Nanobody design against a large polyvalent protein associated domain

The target was a large polyvalent protein associated domain-containing protein, possibly just one domain of it. The site covered a helical stretch and the strands and loops beside it.

Target sequence: MFKIKEITLTRLEGRVGSDCFEPVTVTTFDEAKHILRNWGLTAPEFGYDKVRVEITFEDGFVYMDRYDLKRNDDGDLRKHIWEVCLINSGQLKPEYLTDEEYEDYLKNIRCKDWRRFLDRYEI

Starting nanobody: QVQLQESGGGLVQAGGSLRLSCAASGSITDDADWGWYRQAPGKQREFVAISHGNFANYAGSVKGRFTISRDNAKNTVYLQMNSLEPEDTAVYYCNVVDKNKAYWGQGTQVTVSA

Modelled complex:
């Protein structure tokens, strides 16, 4: 398994998400958790609730995601990524979808390699 | 109820140093995040630094020049600012995040002249 080299967190401006603030770089999910939790509890003053997440692994692969500070107020980025991977691999149905809606979701996702991602990279 | 009081701001020449302090009154748990933000005129308030336990991290523009530290006995967080640049001119705000609640200081002005 390839280990994490770095995690880069960038706050996105406004509801359109087009502008970026100065990125913050950490090396562990625990460090990221403290930053994301702080940003989430201070977000109402800025109006910025989305974070671009870039995780660079030892082999140079970059995992890219968005973290919603309003939906994920505990800062637990690792849990968020695991949920995304489990949902997209067919192993976890979101509560807000019916069985039929989830089956349709799985048919329409473009990437099918979510199980391989979890086997290859240390999350 | 937690109250935060910043001090140590002022006017300094480019290349100079300042040390900001922020003293907390009230009960702060050992799981708290202590931090610094800043706001320059006409700009949004931006993250500068965070401290939790032995962890510290910084915005990229201040990394290597600024150091956050704490004195738990005095219930105080510090920001040592070295190699100051005119772009560091801002009101600096101390914050604490504890028990899912954010507390803010009133801010202290830092002005860096060319």
């Amino acid at each position: 398994m390839f280990k994490i080299k770095e995690i880069t967190l960038t706050r996105l401006e406004g509801r359109v998400g087009s502008d970026c603030f100065e990125p913050v770089t950490v090396t562990t999910f625990d460090e990221a958790k403290h930053i994301l939790r702080n940003w989430g509890l201070t977000a109402p003053e800025f109006g910025y609730d989305k974070v671009r997440v870039e995780i660079t692994f030892e082999d140079g692969f970059v995992y890219m995601d968005r973290y919603d500070l309003k939906r994920n107020d505990d800062g637990d980025l690792r849990k968020h990524i695991w949920e995304v991977c489990l949902i997209n691999s067919g192993q976890l149905k979101p509560e807000y979808l019916t069985d039929e809606e989830y089956e349709d979701y799985l048919k329409n996702i473009r990437c099918k390699d979510w199980r391989r991602f979890l086997d290859r990279y240390e999350i | 109820q937690v109250q935060l009081q910043e001090s140590g701001g002022g006017l300094v020449q480019a290349g100079g140093s300042l040390r900001l302090s922020c003293a907390a009154s009230g009960s702060i748990t050992d799981d708290a995040d202590w931090g610094w933000y800043r706001q320059a005129p006409g700009k949004q308030r931006e993250f500068v630094a965070i401290s939790h336990g032995n962890f510290a991290n910084y915005a990229g523009s201040v990394k290597g020049r600024f150091t956050i530290s704490r004195d738990n006995a005095k219930n105080t967080v510090y920001l040592q600012m070295n190699s100051l640049e005119p772009e560091d001119t801002a009101v600096y705000y101390c914050n604490v995040v504890d028990k899912n609640k954010a507390y803010w200081g009133q801010g202290t002005q830092v002005t860096v002249s060319a």

Numbering runs sequentially along each chain, not by an antibody scheme. All structures and binding effects here were computed, and none was measured. Each round edited the working design, the best nanobody so far, and was judged against it.

Round 1 tried H52I in CDR2, where the histidine lay against target H34 and hydrogen bonded to it. The model expected binding to fall, and could not place the variant reliably. Isoleucine cannot make that bond, which may explain the loss.

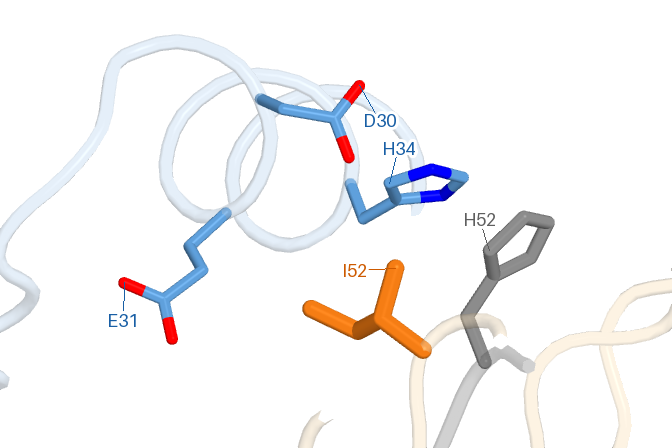
H52I near target D30, E31 and H34, with the old side chain gray, the new one orange and target residues blue. In every panel, a dashed line is a polar contact in that particular model; the description keeps to bonds found in a majority of the models.

Round 2 tested D33L in CDR1, replacing another hydrogen-bond partner of target H34. The predicted interaction weakened. No dependable pose emerged, but leucine probably left a polar partner unsatisfied.

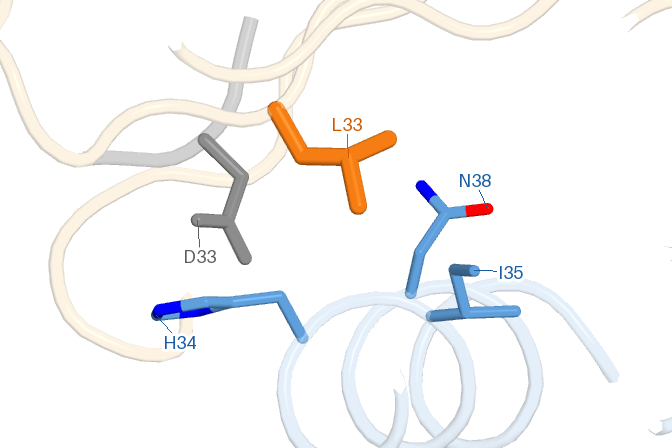
D33L beside target H34, I35 and N38.

Round 3 introduced I50Y in CDR2, where isoleucine rested against H34, I35 and N38 on the target helix. The computed outcome was a loss, with the binder's position uncertain. A tyrosine ring may have been too bulky so close to the helix.

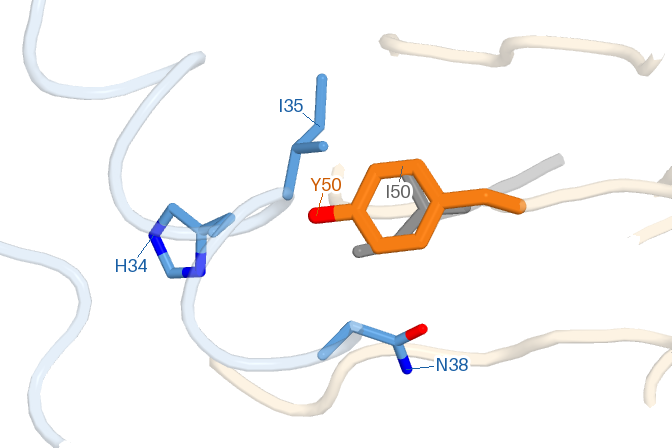
I50Y with target H34, I35 and N38.

Round 4 combined F55H+N57Y in CDR2. The phenylalanine covered target V26, E31, H34 and I35, while the asparagine touched target V26 and hydrogen bonded to the backbone of target T25. The variant was modelled as a poorer binder with no settled placement. A more polar ring at 55 or added bulk at 57 could have been responsible.

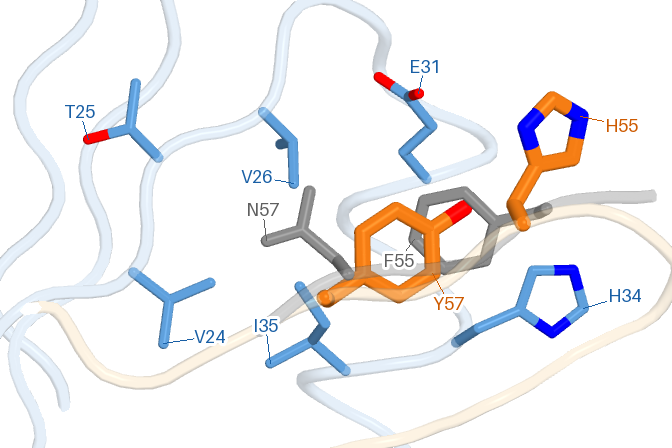
F55H+N57Y among target V24, T25, V26, E31, H34 and I35.

Round 5 tried I50F, again replacing the isoleucine against target H34, I35 and N38. The model expected binding to drop and gave no trustworthy arrangement. Since phenylalanine lacks tyrosine's hydroxyl, the ring itself was the likelier problem in both.

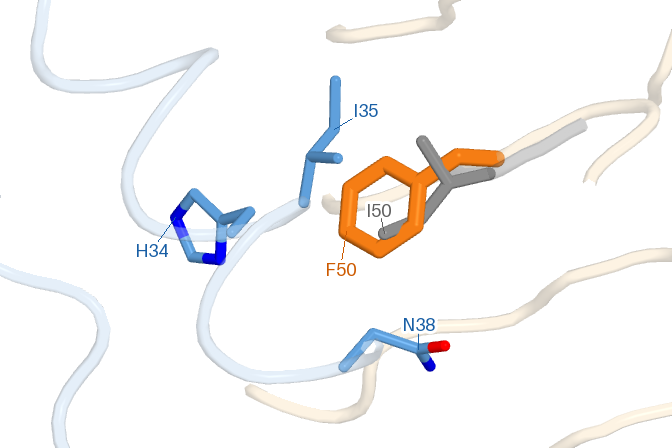
I50F beside target H34, I35 and N38.

Round 6 tested V97Q in CDR3, where valine sat against target N38 and L41. Predicted binding weakened, and the pose was unresolved. A longer, polar side chain plausibly made a poor neighbour for the target's leucine.

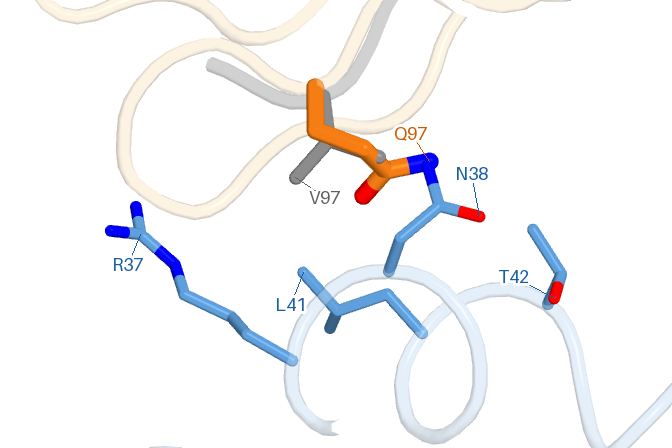
V97Q laid onto the earlier design's pose, near target R37, N38, L41 and T42.

Round 7 paired D33Y+N95G. The aspartate hydrogen bonded to target H34, and the CDR3 asparagine only grazed target N38 and T42. The computed result was a loss, without a credible complex. Removing the aspartate fitted round 2 as an explanation, though glycine could also have loosened the base of CDR3.

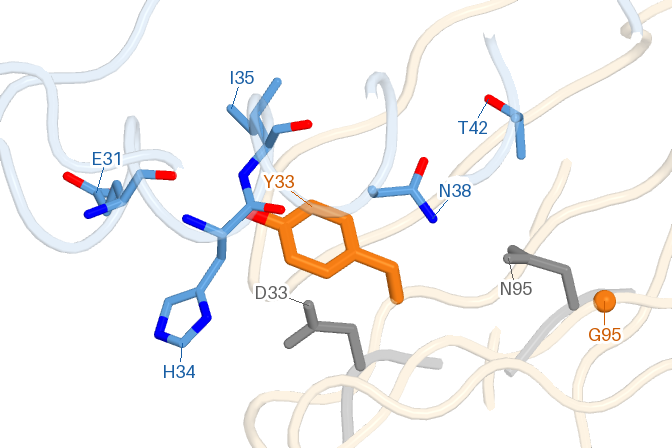
D33Y+N95G with target E31, H34, I35, N38 and T42.

Round 8 made I50L, swapping the isoleucine against target H34, I35 and N38 for its isomer. The variant was predicted to be an improved binder and became the working design. Leucine kept all three neighbours. Binder G60 gained a backbone-to-backbone hydrogen bond with target P23, and binder S61 traded its backbone hydrogen bond to target E22 for close contact. Binder N57 lost its bond to target T25. Moving the side-chain branch outward may have let the nanobody seat itself slightly differently.

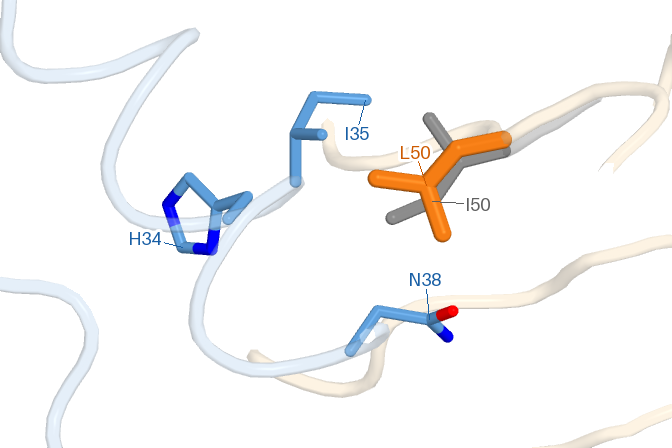
I50L against target H34, I35 and N38.

Round 9 tried L50A+Y58W in CDR2. The leucine met target H34, I35 and N38, whereas the tyrosine merely brushed target P23 and V24. The model expected binding to fall sharply and found no convincing placement. Alanine may have left a gap against the helix, but the larger ring at 58 could have shared the blame.

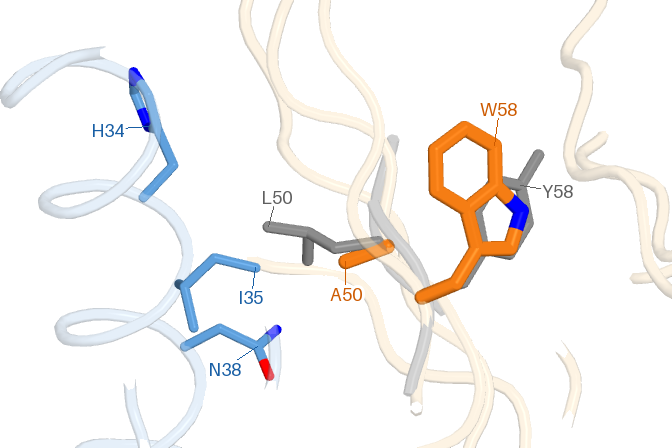
L50A+Y58W laid onto the earlier design's pose, with target H34, I35 and N38.

Round 10 tested D33N. In the working design, this aspartate now formed a salt bridge with target R37 as well as its hydrogen bond to target H34. The predicted interaction weakened greatly, leaving the pose in doubt. Asparagine has nearly the same shape and can still hydrogen bond, so the negative charge was probably what mattered.

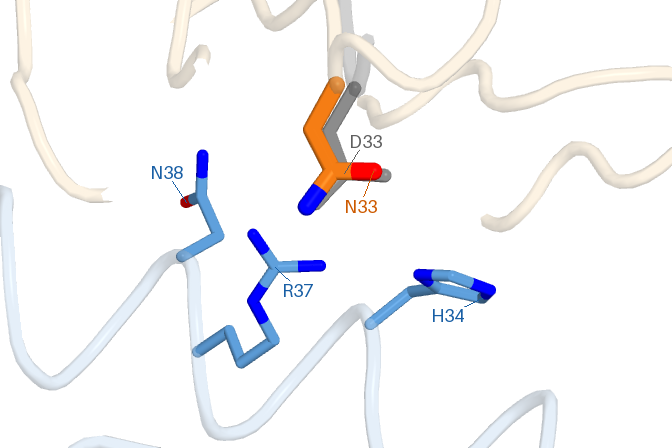
D33N near target H34, R37 and N38.

Round 11 joined D33I+L50P, replacing the aspartate bonded to target H34 and R37 and the leucine against target H34, I35 and N38. The computed outcome was a large loss, with no reliable structure for the complex. The charge was gone and proline may have distorted the binder's strand, and the two effects could not be separated.

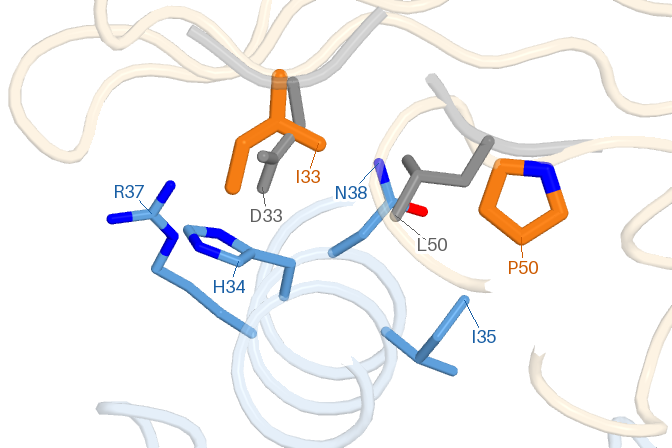
D33I+L50P laid onto the earlier design's pose, beside target H34, I35, R37 and N38.

Round 12 introduced N100W in CDR3, where asparagine had only glancing contact with target R37 and L41. The variant was modelled as a weaker binder whose position stayed unclear. The old residue's slight contacts did not explain the loss.

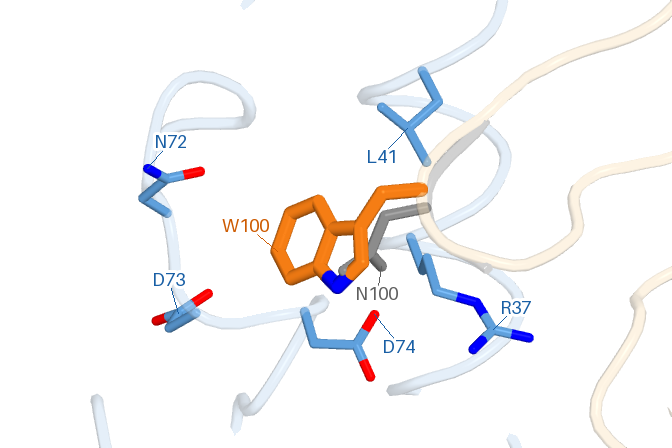
N100W with target R37, L41, N72, D73 and D74.

Round 13 tried A59W in CDR2, where alanine lightly touched target E22, P23 and V24. The model expected binding to fall steeply and could not settle on a pose. Tryptophan probably needed more room than was available next to the backbone bond between binder G60 and target P23.

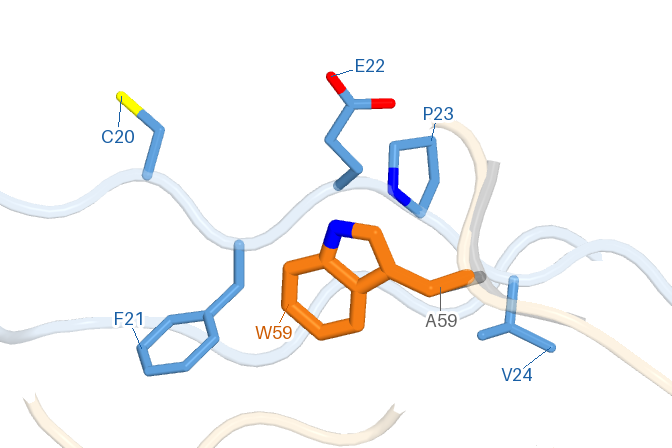
A59W beside target C20, F21, E22, P23 and V24.

Round 14 combined D30S+A59T. The CDR1 aspartate had no lasting target contact, and the alanine skimmed target E22, P23 and V24. The predicted interaction strengthened, and both edits entered the working design. Serine likewise made no consistent contact and threonine kept the same light ones, while binder D31 gained a backbone hydrogen bond to target R37. A small adjustment of CDR1 was one possible cause, but neither edit could be credited alone.

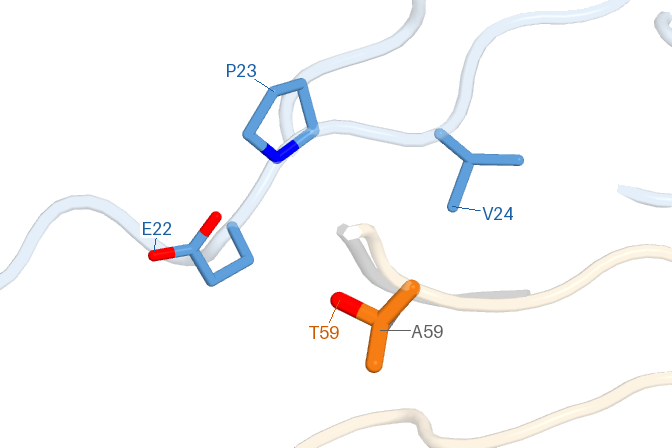
A59T near target E22, P23 and V24.

Round 15 tested D33Q+N57D. The aspartate engaged target H34 and R37, and the asparagine by then hydrogen bonded to target E31 and touched target I35. The computed result was a heavy loss, with no dependable binding arrangement. The pair removed a negative charge beside the target's arginine and added one near its glutamate, and either could have hurt.

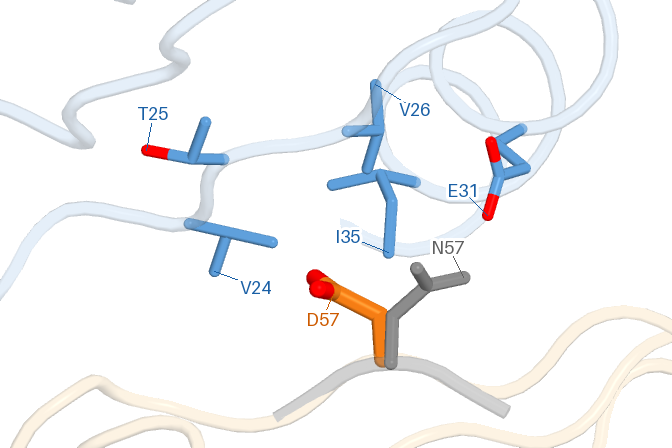
N57D laid onto the earlier design's pose, among target V24, T25, V26, E31 and I35.

Round 16 made N57A alone, replacing the same partner of target E31 and I35. The variant was predicted to bind better and became the working design. Alanine only brushed target V24, V26 and I35. The hydrogen bond was evidently dispensable, and a small nonpolar side chain may have suited these hydrophobic neighbours better.

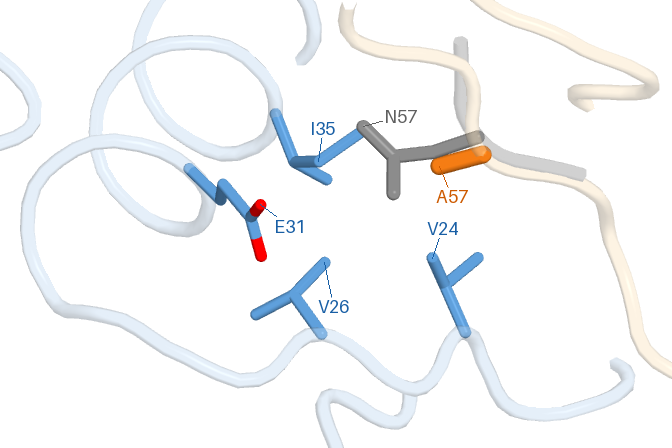
N57A with target V24, V26, E31 and I35.

Round 17 tried H52I+A57I, replacing the histidine that touched and hydrogen bonded to target H34 and the alanine near target V24, V26 and I35. The model expected binding to fall a long way. Binder I52 still touched target H34 but without the bond, and binder I57 met target V26, which binder F55 no longer reached. Binder F47 gained contact with target I35, and binder S61 gained hydrogen bonds to target E22. However, binder D31 lost both its salt bridge and its backbone bond to target R37. The new contacts apparently did not repay the lost polar ones. H52I had already fared poorly alone, so the share due to A57I was unclear.

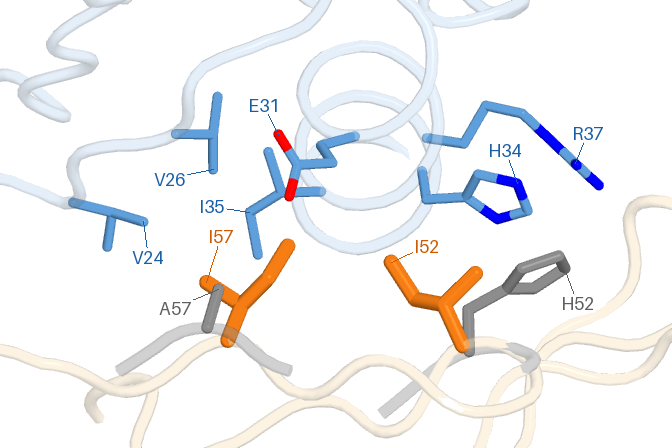
H52I+A57I among target V24, V26, E31, H34, I35 and R37.

The best design overall came from round 16 and carried D30S+I50L+N57A+A59T. It was predicted to bind far better than the start, with moderate confidence in the modelled interface. In that complex, binder T59 hydrogen bonded to the backbone of target E22, and binder N95 to target N38.

Final nanobody: QVQLQESGGGLVQAGGSLRLSCAASGSITSDADWGWYRQAPGKQREFVALSHGNFAAYTGSVKGRFTISRDNAKNTVYLQMNSLEPEDTAVYYCNVVDKNKAYWGQGTQVTVSA

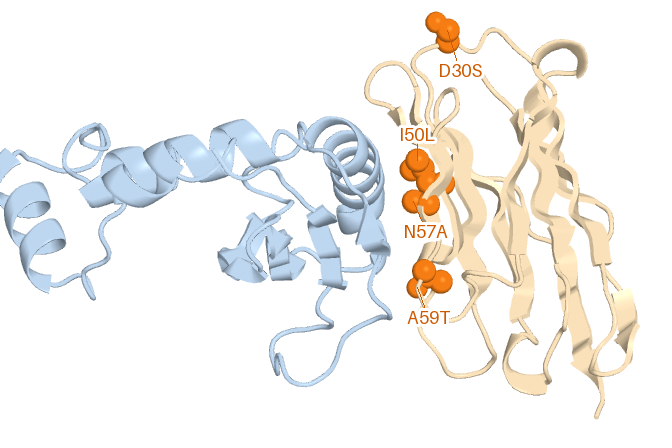
The whole final complex, with the target pale blue, the binder pale orange and side chains that differ from the start as orange spheres.

The predictions favored a binder that met the target helix with charge and hydrogen bonds. Binder D31 and D33 formed salt bridges with target R37, while binder D33 and H52 hydrogen bonded to target H34. Every variant that replaced D33 or H52 fared worse, even with asparagine at 33.

Nearby, they favored nonpolar side chains of the right size: leucine at binder 50 against target H34, I35 and N38, alanine at 57, and valine over glutamine at 97 against target L41. Binder F55 covered target V26, E31 and I35, though it was never changed alone. Position 59 accommodated alanine or threonine. The framework supplied much of the remaining interface and was not tested, with binder Y37 and W104 around target T42 and F46, binder F47 against target V24 and W39, and binder Q44 at target Y48.

On these predictions, the things to avoid were losing the charge at binder 33 or the histidine at 52, aromatic rings at 50, and tryptophan at 59 or 100. Alanine or proline at 50 and tyrosine, aspartate or isoleucine at 57 were also suspect, although each appeared only alongside another edit.